# Designing a nanobody against a PqqD family protein

A threonine on a strand of the target, a PqqD family protein, sits where the nanobody's framework, CDR2 and CDR3 converge, offering hydrogen bonds from both its backbone and its side chain. Nothing here is measured: all structures and binding outcomes are computed.

Target sequence: MMRPKRNPDVQTKMLPDGHVVIFSKQSDWAHTITPLAAIAWEFCDGEHSVDEIVSQVLAYSSDSTAAEIQPAICELLNDFAQGGLVSDTSA

Starting nanobody: QVQLQESGGGLVQAGGSLRLSCAASGRTFSTYDMGWFRQAPGKEREFVAAVSGSGGATYNADSVKGRFTISRDNAKNTVSLQMNSLKPEDTAVYYCAAAVRTSWLFRAWIYWGQGTQVTVSS

The two are predicted to dock like this:
Amino acid sequence: MMRPKRNPDVQTKMLPDGHVVIFSKQSDWAHTITPLAAIAWEFCDGEHSVDEIVSQVLAYSSDSTAAEIQPAICELLNDFAQGGLVSDTSA
Amino acid sequence: QVQLQESGGGLVQAGGSLRLSCAASGRTFSTYDMGWFRQAPGKEREFVAAVSGSGGATYNADSVKGRFTISRDNAKNTVSLQMNSLKPEDTAVYYCAAAVRTSWLFRAWIYWGQGTQVTVSS
């Protein structure tokens, strides 16, 4: 996944504490993501590489190190792709 | 895998209260996030509230904030939703759900109960 882009048919709702609920038309499942993950989700616009997304999340994190955040965001982006929530637009 | 069964739904007047309960079966209940979703006739299913398996942190939809409280009892494998100050727009089928942890940042809600009807009359 080089430049993930949110699928246009997902529906999202931000909760008061910054969690985001995601409903996909492609499955019966719902998803929730933490506020930190919501930052990554916002940068899944087809215009940012994985490395750029990690950098953006690190810039917003005040209490975590790159060693903790980078692998977590990489796993998160894989989870987005496996769940059908994003696609790769860099082909 | 986990099986979920809701109870406690019914008819209540506006301003009243109900407490929904969800019994979960299966191993490792404490590792699932538990939650409630609802669906009114002719509308999309919507998120209501969730409680994490670890730490017990909660989050909720804006429309129910301050009125609904989710809680869990890991010893009894149950999750509950206390609904106060009910309004006619809270009328819906309420579904208990469990999320599989795929990472600490992401939850997939894939186990669902059969639902319990809540009807709030004006």
């Amino acid at each position: 996944m080089m430049r993930p882009k949110r699928n246009p048919d997902v529906q999202t709702k931000m909760l008061p504490d910054g969690h985001v609920v995601i409903f996909s038309k492609q499955s019966d499942w719902a998803h929730t993501i933490t506020p930190l993950a919501a930052i990554a989700w916002e940068f899944c616009d087809g215009e940012h590489s994985v490395d750029e997304i990690v950098s953006q999340v690190l810039a917003y994190s005040s209490d975590s190190t790159a060693a903790e955040i980078q692998p977590a965001i990489c796993e998160l982006l894989n989870d987005f792709a496996q769940g059908g929530l994003v696609s790769d637009t860099s082909a | 895998q986990v099986q979920l069964q809701e109870s406690g739904g019914g008819l209540v007047q506006a301003g009243g209260s109900l407490r929904l309960s969800c019994a979960a079966s299966g191993r490792t209940f404490s590792t699932y996030d538990m939650g409630w979703f609802r669906q009114a006739p002719g509308k999309e299913r919507e998120f209501v509230a969730a409680v994490s398996g670890s730490g017990g942190a909660t989050y909720n939809a804006d429309s129910v904030k301050g009125r609904f409280t989710i809680s869990r009892d890991n010893a009894k494998n149950t999750v509950s939703l206390q609904m106060n100050s009910l309004k006619p727009e809270d009328t819906a089928v309420y579904y208990c759900a469990a999320a599989v942890r795929t990472s600490w940042l992401f939850r997939a809600w894939i186990y669902w109960g059969q639902g319990t009807q809540v009807t709030v009359s004006s």

Numbering runs sequentially along each chain, not by an antibody scheme. The threonine is target T32. The binder's CDR3 pairs with the target backbone from A30 to T34 and reaches a helix bearing target L76 and D79. Each design modifies the working design, the best so far, which is initially the starting nanobody.

1. How would L105Y in CDR3 change the binder's engagement with the target? It greatly weakens predicted engagement. The leucine lies against target T34, L36, A37, A72 and L76, and its backbone bonds to that of T34. With tyrosine, no reliable binding arrangement emerges, suggesting that this mostly nonpolar patch poorly accommodates a larger ring with a polar tip.

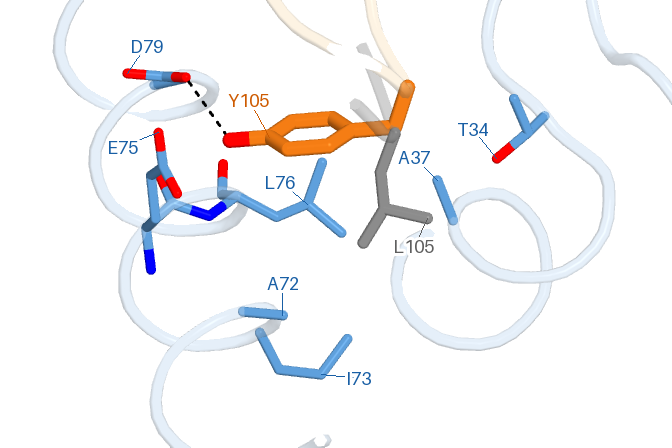
L105Y is shown with the old side chain gray, the new one orange, and target residues including T34, A37 and L76 blue. Throughout, dashed lines are the polar contacts of just the one model drawn; a bond that most other predictions lack is treated as absent in the text.

2. What is A99G in CDR3 likely to do to binding? It is predicted to diminish it sharply. The alanine has no lasting contact with the target, yet the glycine variant cannot be placed with confidence. Contacts do not explain this, though glycine may loosen the base of the loop.

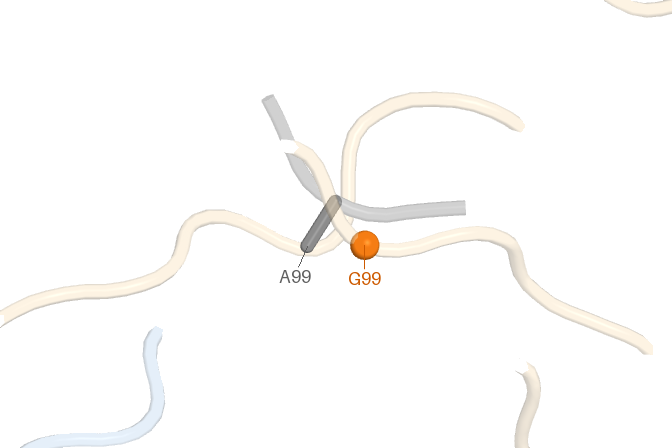
A99G is shown with no target residue near enough to draw.

3. Is binding enhanced by Y59D in CDR2 together with F106A in CDR3? No, predicted binding is diminished. Binder Y59 touches target L15 and H19 and hydrogen-bonds to T32; aspartate keeps only L15 and sits near the like-charged target D17. Binder F106 nestles among target H31, I33, L76, D79, F80 and L85, a pocket that alanine hardly reaches. Repulsion and lost packing could both contribute.

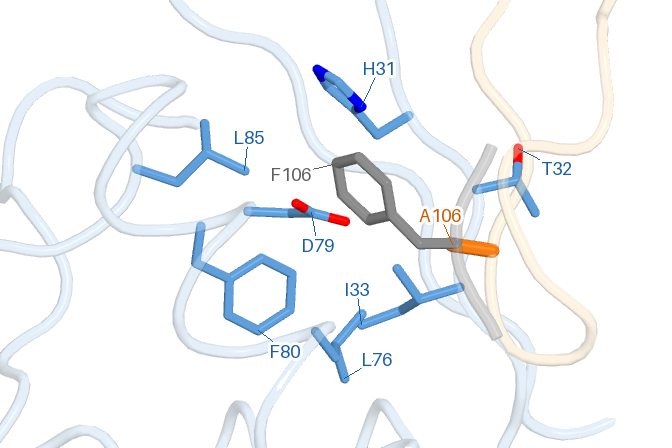
F106A is shown with target residues including I33, L76 and F80.

4. Is the CDR3 variant R107E a stronger or weaker binder than the working design? Much weaker, by prediction. The backbone bond to target T32 survives, but binder F47 loses its packing there and binder Y59 its hydrogen bond. A negative charge may be unwelcome at a site with several acidic residues, although the contacts show no direct repulsion.

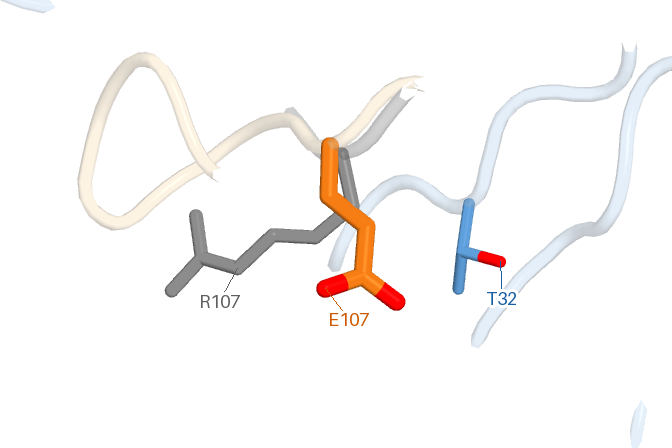
R107E is shown beside target T32.

5. How would the CDR3 swaps L105T and W109L change engagement? They severely weaken modelled engagement. Binder W109 covers target A30, H31 and T32 and hydrogen-bonds to T32, while binder L105 reaches the target's helices. With both side chains smaller, no dependable complex appears. Lost packing is a plausible cause, but neither swap can be singled out.

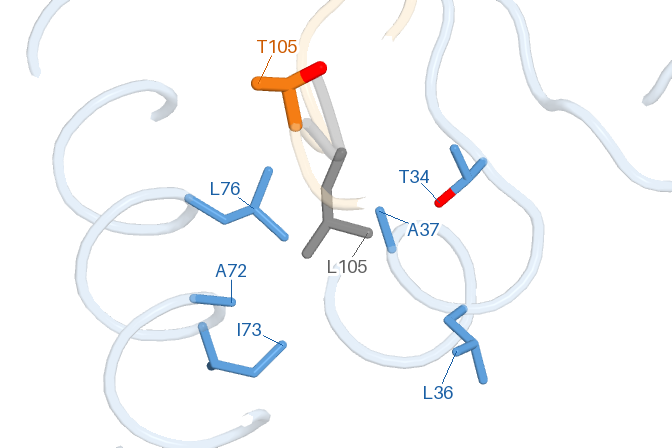
L105T is shown with target residues including L36, A72 and L76.

6. What is A108R in CDR3 likely to do to binding? It is expected to enhance it. Alanine only grazes target W29, A30 and H31. Arginine lies along W29 and H31 and hydrogen-bonds to H31 and the backbone of target D79. Its length and polar tip apparently let it bridge strand and helix, outweighing some lost packing by binder F47 and Y59. A108R joins the working design.

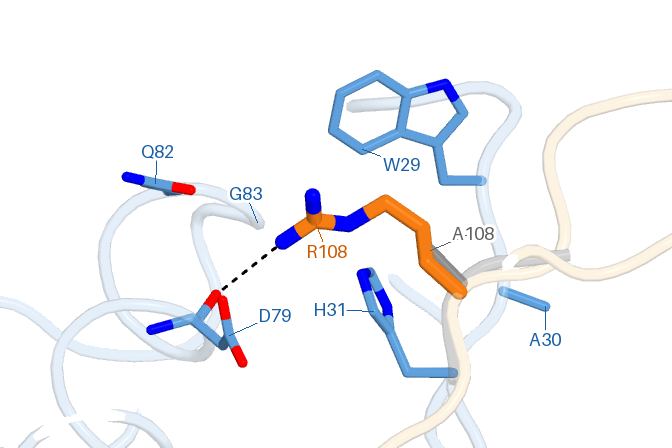
A108R is shown with target residues including W29, H31 and D79.

7. Is binding enhanced by W109P in CDR3? No, it is predicted to fall steeply. The tryptophan pairs its backbone with target A30 and rests on the strand, whereas the proline variant finds no convincing placement. Proline lacks both the aromatic surface and a backbone NH, so packing and pairing probably both suffer.

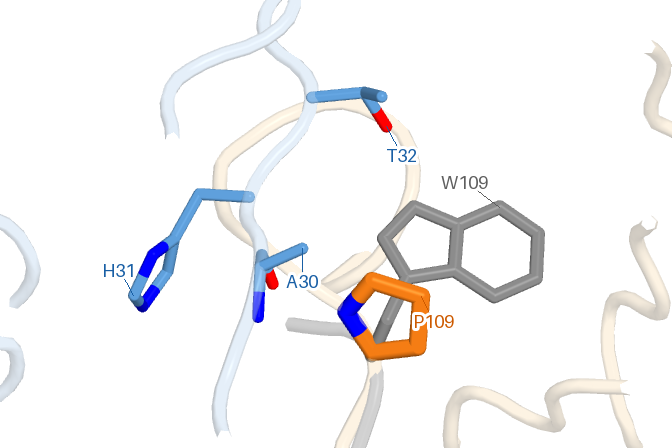
W109P is laid onto the earlier design's pose beside target A30, H31 and T32.

8. Do S103T and R108N in CDR3 make a stronger or weaker binder than the working design? A far weaker one is predicted. Threonine presses on target E75, which serine only brushes. Asparagine keeps a hydrogen bond to target H31 but loses arginine's packing on W29 and H31 and its bond to D79. Shorter reach may be responsible, though the swaps are not separated.

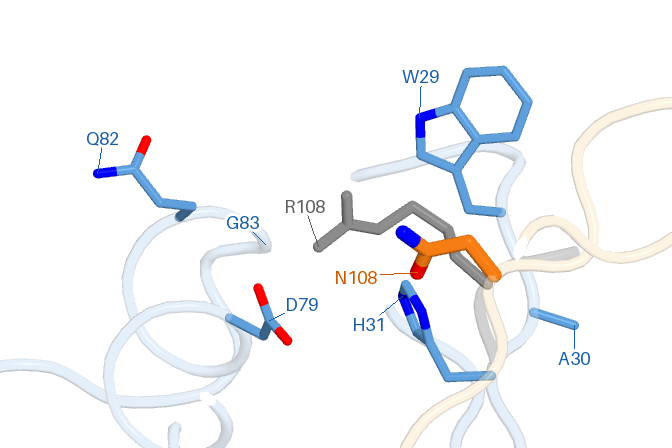
R108N is shown with target residues including W29, H31 and D79.

9. How would F106M with R108F, both in CDR3, change engagement? They weaken computed engagement. Methionine touches the same target residues as the phenylalanine it replaces. Binder F108 still lies against target W29 and H31, but its ring cannot supply arginine's hydrogen bonds to H31 and D79, which may be the cost.

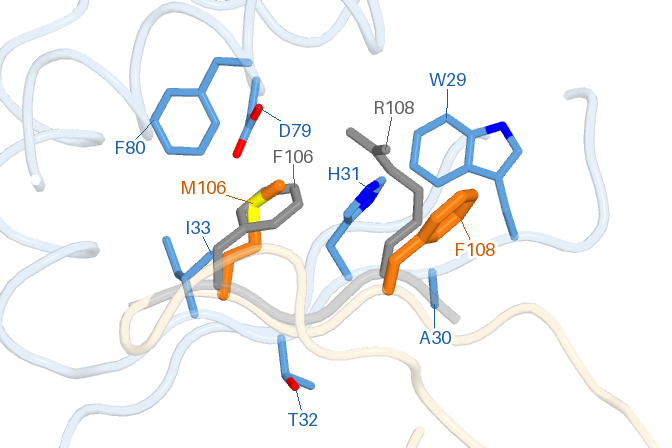
F106M and R108F are shown with target residues including W29, H31, I33 and F80.

10. What is F106M alone likely to do to binding? It is predicted to enhance it. Both side chains contact target H31, I33, L76, D79 and F80, so flexible methionine may simply fit more comfortably. Binder F47 and Y59 also regain packing on target T32. This points to R108F as the liability in the previous design. F106M is carried forward alongside A108R.

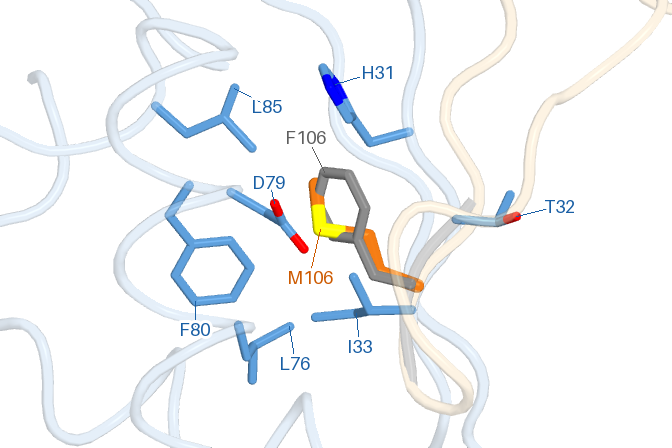
F106M is shown with target residues including H31, I33, L76 and F80.

11. Is binding enhanced by A57S in CDR2? No, predicted binding is essentially unaltered. Neither residue keeps in contact with the target, so the added hydroxyl seems to have no partner there. The swap is not kept.

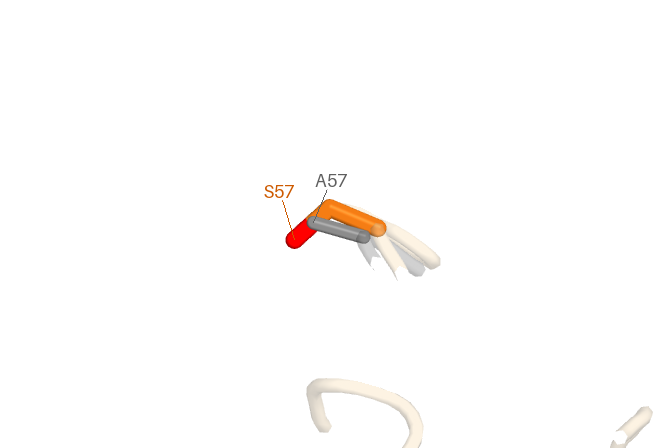
A57S is shown with no target residue within drawing range.

12. Is the CDR3 variant S103N a stronger or weaker binder? Neither: it is predicted to be about on par with the working design. Serine skims target E75 and D79, while asparagine rests on E75 and hydrogen-bonds to D79. The new bond may only repay the cost of displacing water. Serine stays.

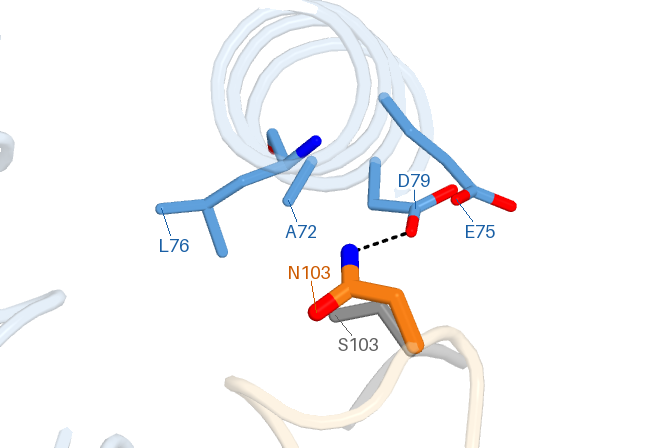
S103N is shown with target A72, E75, L76 and D79.

13. How would L105Y change engagement now that the binder carries M106 and R108? It greatly weakens predicted engagement. Tyrosine keeps the backbone bond to target T34 and adds a hydrogen bond to target D79, but gives up leucine's contacts with L36 and A72. Setbacks in both backgrounds suggest that the patch prefers leucine's compact, nonpolar shape.

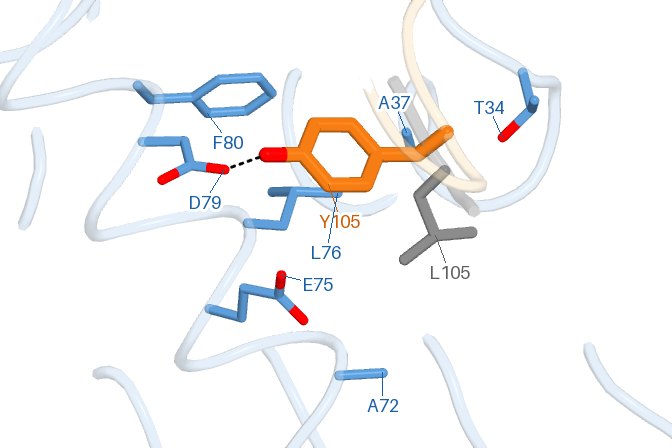
L105Y is shown with target residues including T34, A72, L76 and D79.

14. What is R107A in CDR3 likely to do to binding? Likely nothing, according to the prediction. Either residue bonds to target T32 through its backbone. The arginine side chain thus looks dispensable, implying that R107E suffers from adding glutamate rather than from removing arginine. The working design keeps R107.

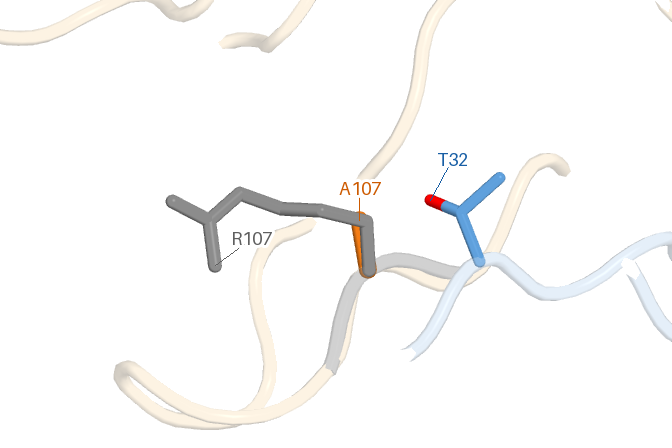
R107A is shown beside target T32.

15. Is binding enhanced by S103A in CDR3? No, modelled binding is diminished. Alanine sits closer against target E75 than serine does and makes a backbone hydrogen bond to target D79, but binder L105 loses target A72. The contacts give no clear explanation; a polar side chain, whether serine or asparagine, may better suit these acidic neighbours.

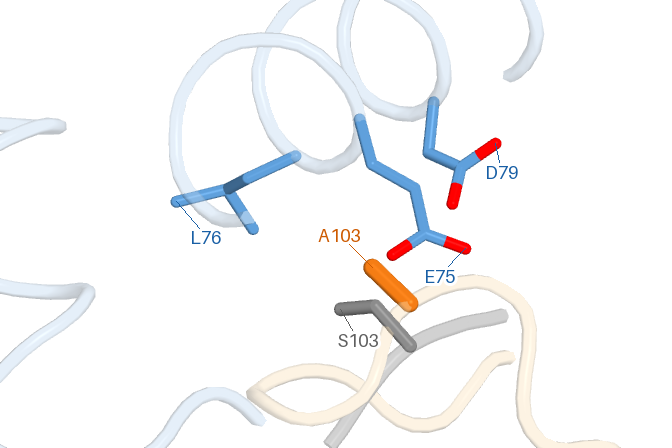
S103A is shown with target E75, L76 and D79.

16. Is the CDR3 variant M106P a stronger or weaker binder than the working design? It is expected to be far weaker. Methionine occupies the pocket around target I33, L76 and F80, and with proline no trustworthy complex forms. Proline probably underfills the pocket and may distort the neighbouring backbone that pairs with target T32 and T34.

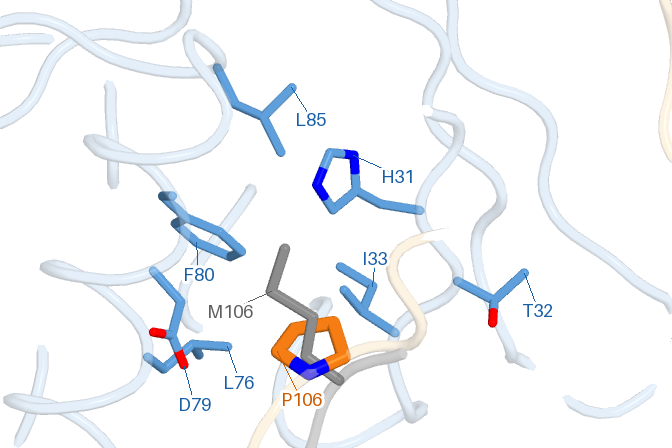
M106P is laid onto the earlier design's pose near target I33, L76 and F80.

17. How would I110T in CDR3 change engagement? It weakens predicted engagement. Isoleucine leans on target W29, while threonine holds no consistent contact, and binder F47 and Y59 lose packing on target T32. The smaller, more polar side chain seems a poorer partner for the tryptophan ring.

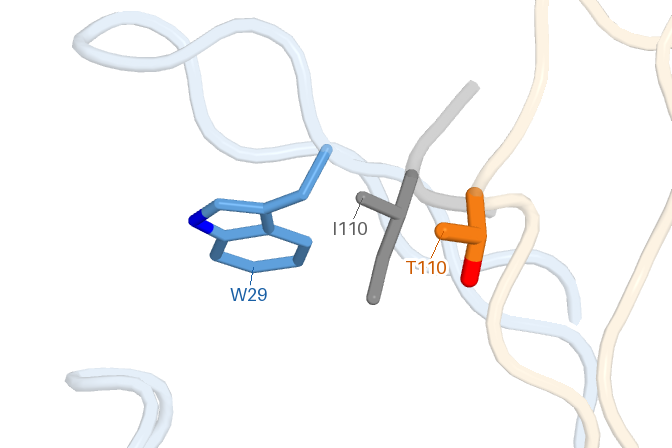
I110T is shown beside target W29.

18. What is W109Y in CDR3 likely to do to binding? It is predicted to diminish it greatly. Tyrosine retains the backbone bond and packing at target A30, but loses tryptophan's contacts with H31 and T32, including the hydrogen bond. A new salt bridge from binder E44 to target K25 does not compensate. The strand appears to need the breadth and NH of the indole ring.

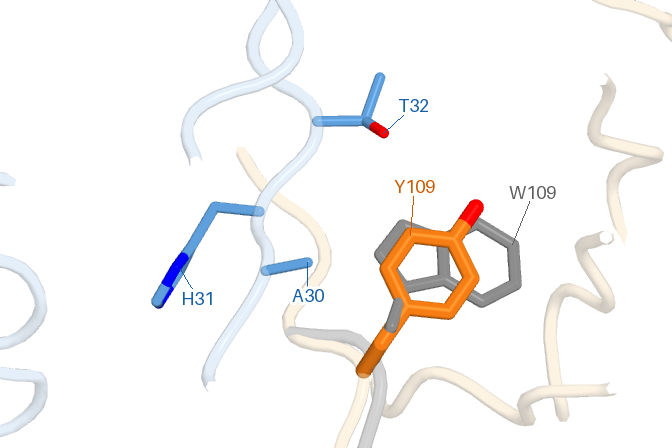
W109Y is shown with target A30, H31 and T32.

19. Is binding enhanced by T102I together with W104D in CDR3? Yes, predicted binding is enhanced. Isoleucine trades threonine's hydrogen bond to target D79 for packing against it. Aspartate gives up tryptophan's contacts with target L36 and A72 and only brushes T34, while binder R108 loses its bond to D79. These contacts do not explain the gain, and neither swap can take the credit alone. Both are kept.

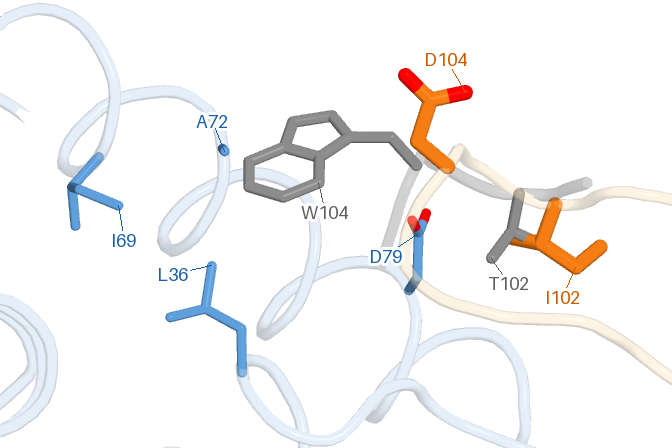
T102I and W104D are shown with target L36, I69, A72 and D79.

The best design carries T102I, W104D, F106M and A108R. It is predicted to bind far better than the starting nanobody, and its interface is modelled with confidence.

Final sequence: QVQLQESGGGLVQAGGSLRLSCAASGRTFSTYDMGWFRQAPGKEREFVAAVSGSGGATYNADSVKGRFTISRDNAKNTVSLQMNSLKPEDTAVYYCAAAVRISDLMRRWIYWGQGTQVTVSS

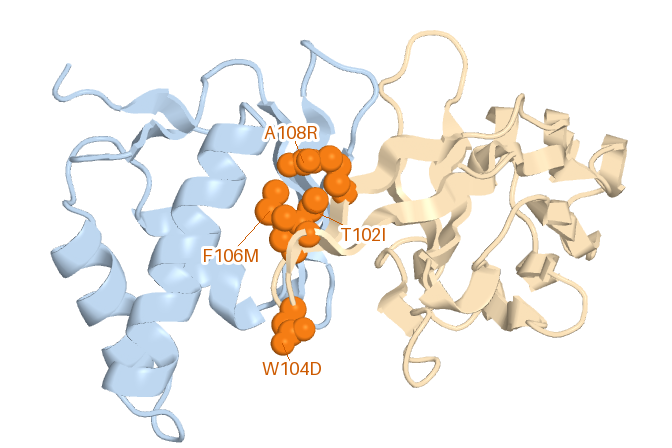
The final complex is shown with the target pale blue, the binder pale orange, and side chains that differ from the start as orange spheres.

Against this target, the predictions favor a CDR3 whose backbone at 105, 107 and 109 pairs with target T34, T32 and A30. They favor leucine at 105 against the helix, flexible nonpolar methionine at 106 in the pocket, and arginine at 108 for both packing and hydrogen bonding at target H31. Tryptophan at 109 covers the strand, and nonpolar isoleucine at 110 meets target W29. Binder F37, F47 and Y59 add aromatic packing around target L15, V21 and F23.

The predictions also favor binder I102 and D104 as a pair, and tolerate serine at 57, asparagine at 103 and alanine at 107. They disfavor glycine at 99, alanine at 103, tyrosine at 105 or 109, proline at 106 or 109, glutamate at 107 and threonine at 110.